The target is an actinomycete protein containing a DUF4440 domain. Its site combines the exposed face of a helix, the loop that follows it and several neighbouring strands, and the binder is a nanobody.

Target sequence: MTDGDEGSVSDRPEIDTEVEAVVDRFFTAFTDGAEHTEAILTEVLLPEAVIVSAAGGLTVYDVRAFTEPRVALLRSGTLAGFREWRTEGRTGLFGDVAQHWRSYAKAWTQDGVERHGAGTKSLQLVRTSAGWRISAVLWDDERA

Starting nanobody: EVQLVESGGGLVQAGGSLRLSCVASGIGGSLDAVAWYRQPPGNERDWVATITAVRTSYADSVKGRFTVSRDNAKNTLYLQMNSLEPEDTATYYCWDFFEDIWGQGTLVTVSS

Residues are numbered sequentially along each chain, not by an antibody scheme. Every structure here, and every gain or loss in binding, is a computational estimate rather than a measurement.

The first trial, S30I in CDR1, gives a better predicted binder than the starting design. Serine touches only the target's Q110, whereas isoleucine also reaches D111 and makes a backbone hydrogen bond to Q110. The nanobody shifts too, its Y37 gaining a hydrogen bond to the target's A65 backbone and its E44 losing a salt bridge to R64, so the benefit may not be purely local. S30I is carried forward.

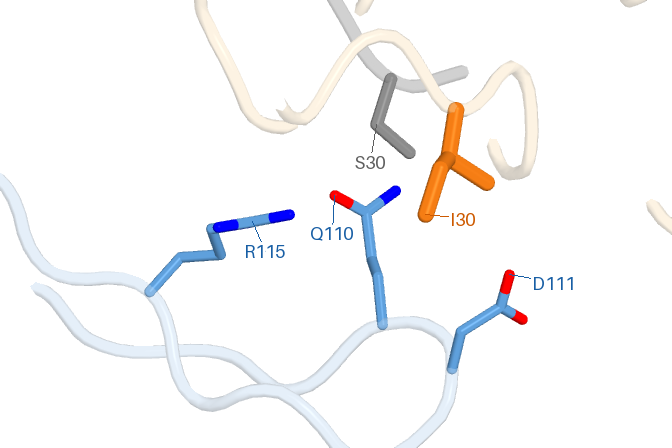
S30I beside target Q110, D111 and R115, with the old side chain gray, the new one orange and target residues blue. Here and below, any dashes link polar atoms that lie close in one sampled model; some don't hold up in repeat predictions, and the text doesn't count them.

With T50E in CDR2, the modelled complex appears far less stable than the best design so far. Threonine rests against A72 and L73 on the target's helix, and the variant has no reliable docking arrangement. A longer, charged side chain probably suits this nonpolar patch poorly.

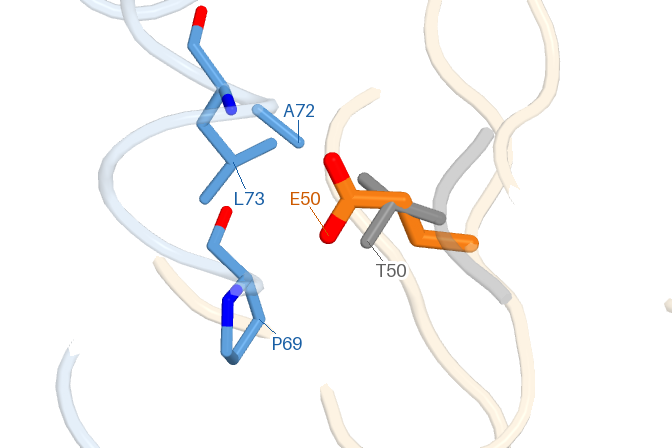
T50E with target P69, A72 and L73.

Carrying F98V in CDR3, the nanobody is impaired in predicted binding. Phenylalanine spreads across the target's T78, L79, F82, W108 and Q110. Valine keeps only W108 and the binder shifts, suggesting that a small side chain cannot span this surface.

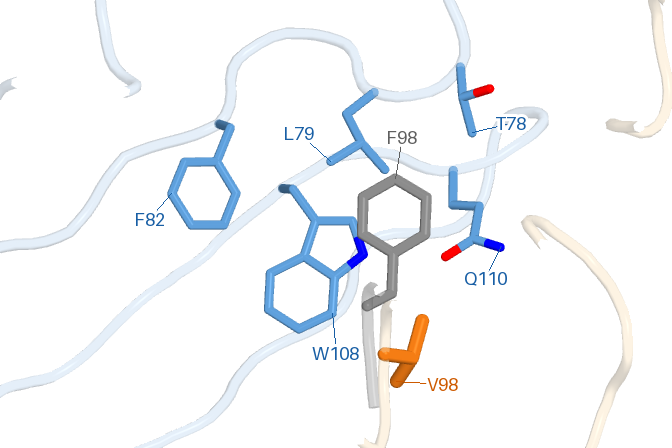
F98V with target T78, L79, F82, W108 and Q110.

Next door, F97Y is predicted to make a much worse binder. Tyrosine retains phenylalanine's packing against the target's L73, L79 and F82 and adds R70, so the local contacts do not explain the drop. The hydroxyl may be awkward in so hydrophobic a spot, and the binder's I30 also loses its packing on Q110 and D111.

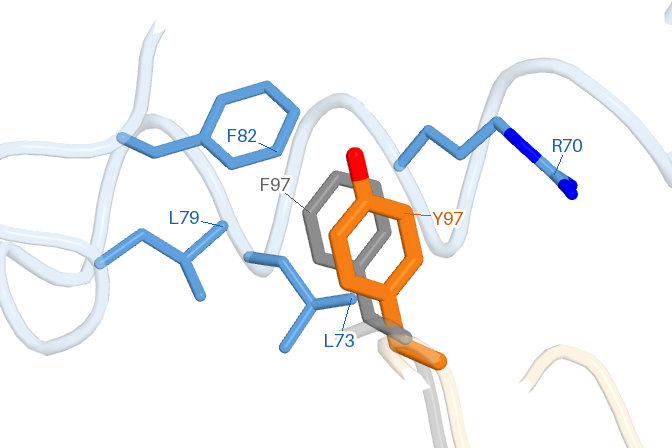
F97Y with target R70, L73, L79 and F82.

With A35Y in CDR1, the predicted complex looks much less stable. Alanine only grazes the target's P69, and tyrosine yields no trustworthy model of the complex. A light contact evidently need not mean there is room for a ring.

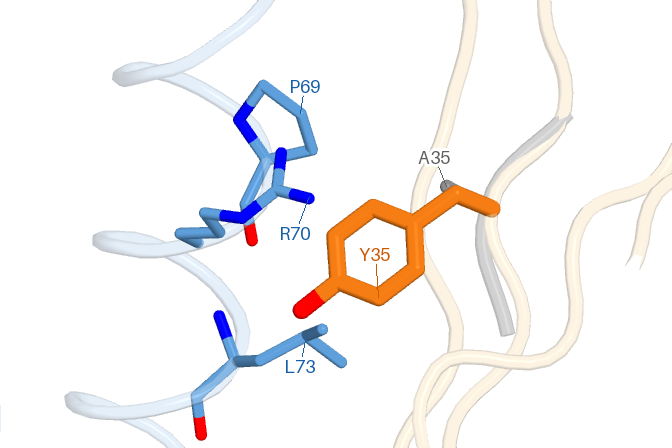
A35Y laid onto the earlier design's pose, with target P69, R70 and L73.

F98Y improves predicted binding over the best design so far. The ring still lies against the target's L79, F82, W108 and Q110, and the residue now hydrogen-bonds to the T78 backbone and, through its own backbone, to K106. Unlike at position 97, the hydroxyl seems to find a partner while the aromatic packing survives. F98Y joins S30I.

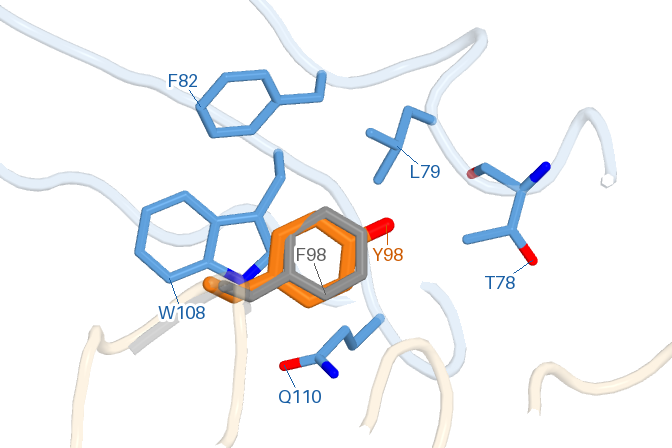
F98Y with target T78, L79, F82, W108 and Q110.

The A33W variant, in CDR1, is expected to be a far worse binder. Alanine sits at the edge of contact with the target's L73, T78 and L79, while tryptophan leaves the docking uncertain. As at position 35, crowding is the likely cause.

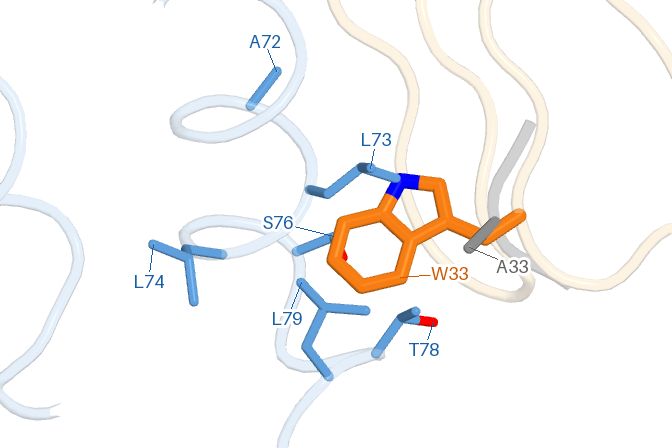
A33W laid onto the earlier design's pose, with target A72, L73, L74, S76, T78 and L79.

With R55A in CDR2, the computed complex appears more stable. Arginine hydrogen-bonds to the backbone of the target's R75 and leans on S76, whereas alanine scarcely reaches S76. Lost contacts cannot explain a gain, but removing a flexible, positive side chain near R75 may be worth more than the bond. R55A is kept as well.

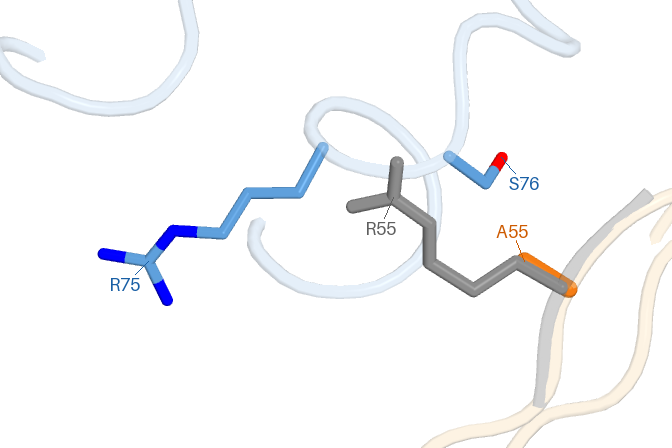
R55A with target R75 and S76.

Carrying D100N in CDR3, the binder is weaker in predicted binding than the best design so far. Aspartate hydrogen-bonds to the target's S53 and W139 and touches its A55, despite lying near the negative D141. Asparagine removes that like-charge pairing but keeps only the S53 bond, so the carboxylate apparently earns its place.

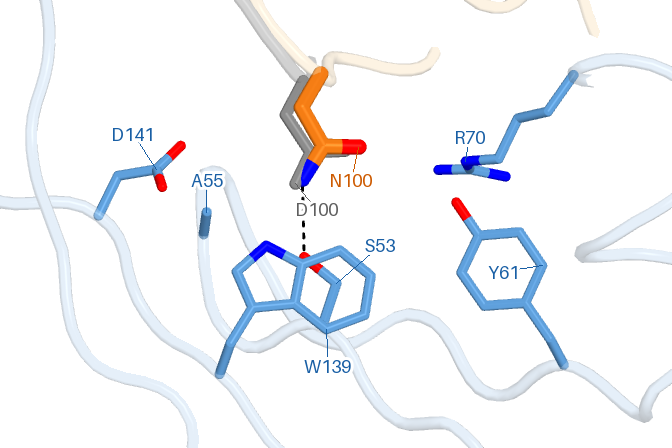
D100N with target S53, A55, Y61, R70, W139 and D141.

W95Q, at the base of CDR3, gives a much poorer predicted binder. Tryptophan covers R70 and L73 on the target's helix, while glutamine loses both and merely brushes Y61. The broad indole surface is probably what this position needs.

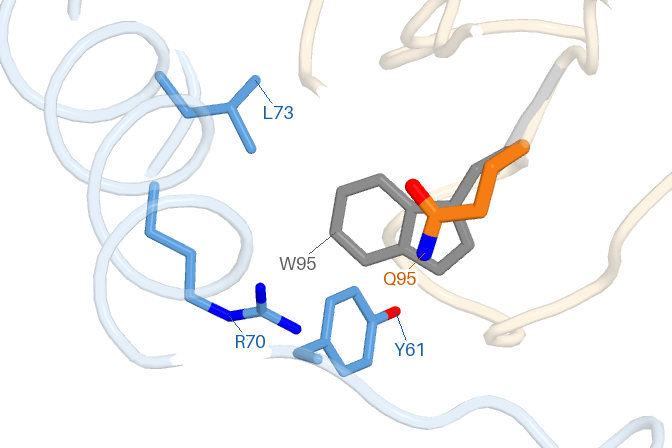
W95Q with target Y61, R70 and L73.

With T50Q, the modelled complex appears far less stable. Glutamine gives up threonine's packing on the target's A72, retains L73 and hydrogen-bonds to the backbone of both. However, the nanobody moves, and its framework residues Y37 and W47 lose their hold on A65 and E68, respectively. Since the neutral amide fails as glutamate does, length may matter more here than charge.

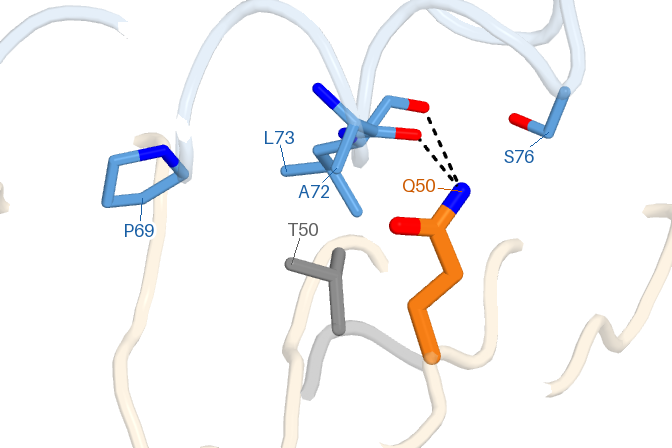
T50Q with target P69, A72, L73 and S76.

The binder mutation A55V impairs predicted binding. Valine turns alanine's marginal contact with the target's S76 into proper packing, which does not account for the loss. With arginine also behind alanine, the position seems to prefer little bulk.

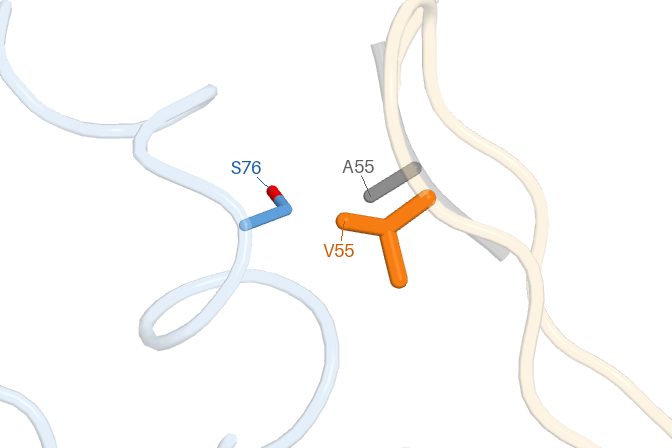
Binder A55V with target S76.

S57R in CDR2 is predicted to bind far worse than the best design so far. Serine hardly touches the target's A72. Arginine reaches R75 and S76, but sets its positive charge close to that of R75, and repulsion plausibly outweighs the added packing.

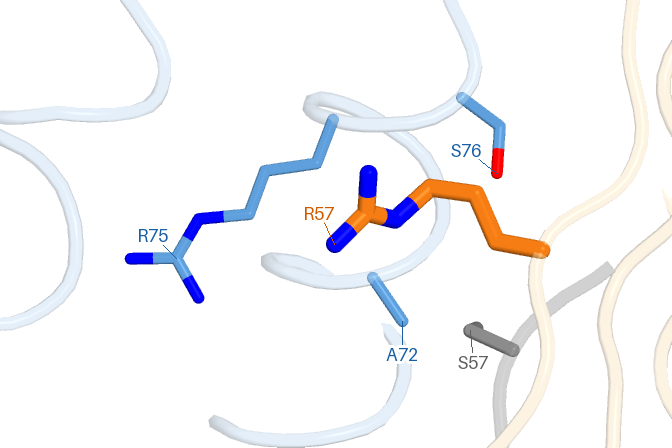
S57R with target A72, R75 and S76.

With Y98R, the predicted complex looks much less stable. Arginine preserves the hydrogen bond to the target's T78 backbone and the contact with W108, but loses L79, F82, Q110 and the bond to K106. The T78 bond appears insufficient without the ring.

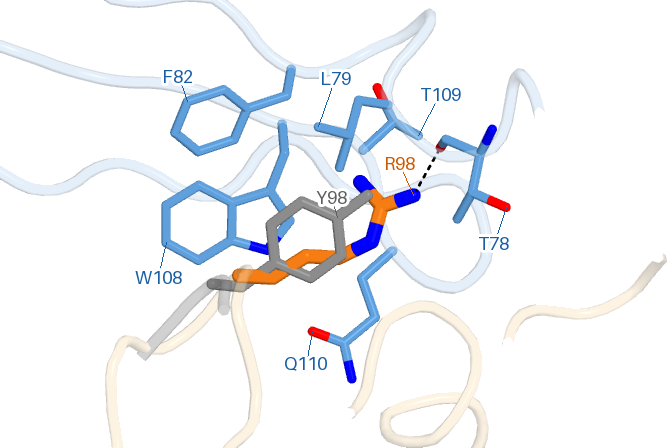
Y98R with target T78, L79, F82, W108, T109 and Q110.

Carrying Y98I, the nanobody is greatly impaired in predicted binding. Isoleucine keeps the target's F82 and W108 and the backbone bond to K106, but loses T78, L79 and Q110, and the pose shifts. As with valine, a branched hydrophobic side chain seems no substitute for a flat aromatic one.

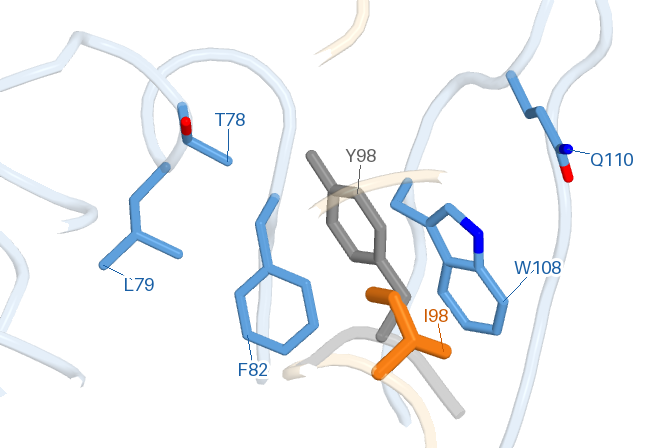
Y98I with target T78, L79, F82, W108 and Q110.

The best design overall is S30I+R55A+F98Y. It is predicted to bind far better than the starting nanobody, and its interface is modelled with confidence.

Final nanobody: EVQLVESGGGLVQAGGSLRLSCVASGIGGILDAVAWYRQPPGNERDWVATITAVATSYADSVKGRFTVSRDNAKNTLYLQMNSLEPEDTATYYCWDFYEDIWGQGTLVTVSS

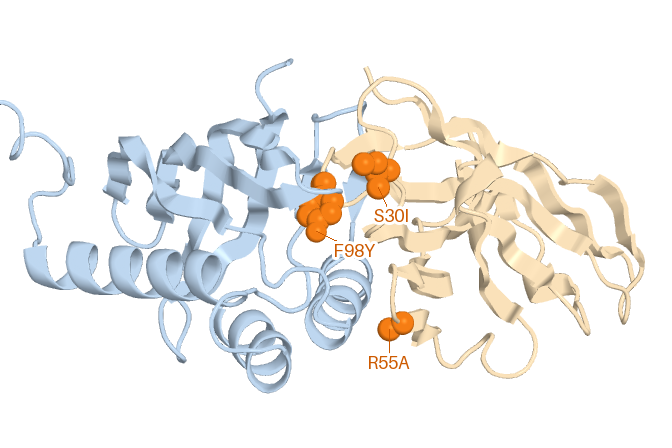
The whole final complex, with the target pale blue, the binder pale orange and side chains that differ from the start as orange spheres.

For this target, the predictions favor an aromatic core in CDR3: W95 over the target's R70 and L73, F97 against L73, L79 and F82, and Y98 reaching from the T78 backbone across to W108. The binder's D100 supplies hydrogen bonds to S53 and W139, and I30 contacts Q110 and D111. Framework residues Y37, W47 and W102, though untested by mutation, extend the interface over the target's helix and its T59 and Y61.

Around that core, the models prefer small side chains on the binder: alanine at 33, 35 and 55, threonine at 50 and serine at 57. They argue against large rings at 33 and 35, long polar residues at 50, arginine near the target's R75, a hydroxyl at 97, an amide at 100 and the loss of a ring at 95 or 98. An added hydrogen bond appears most useful when the existing packing is preserved.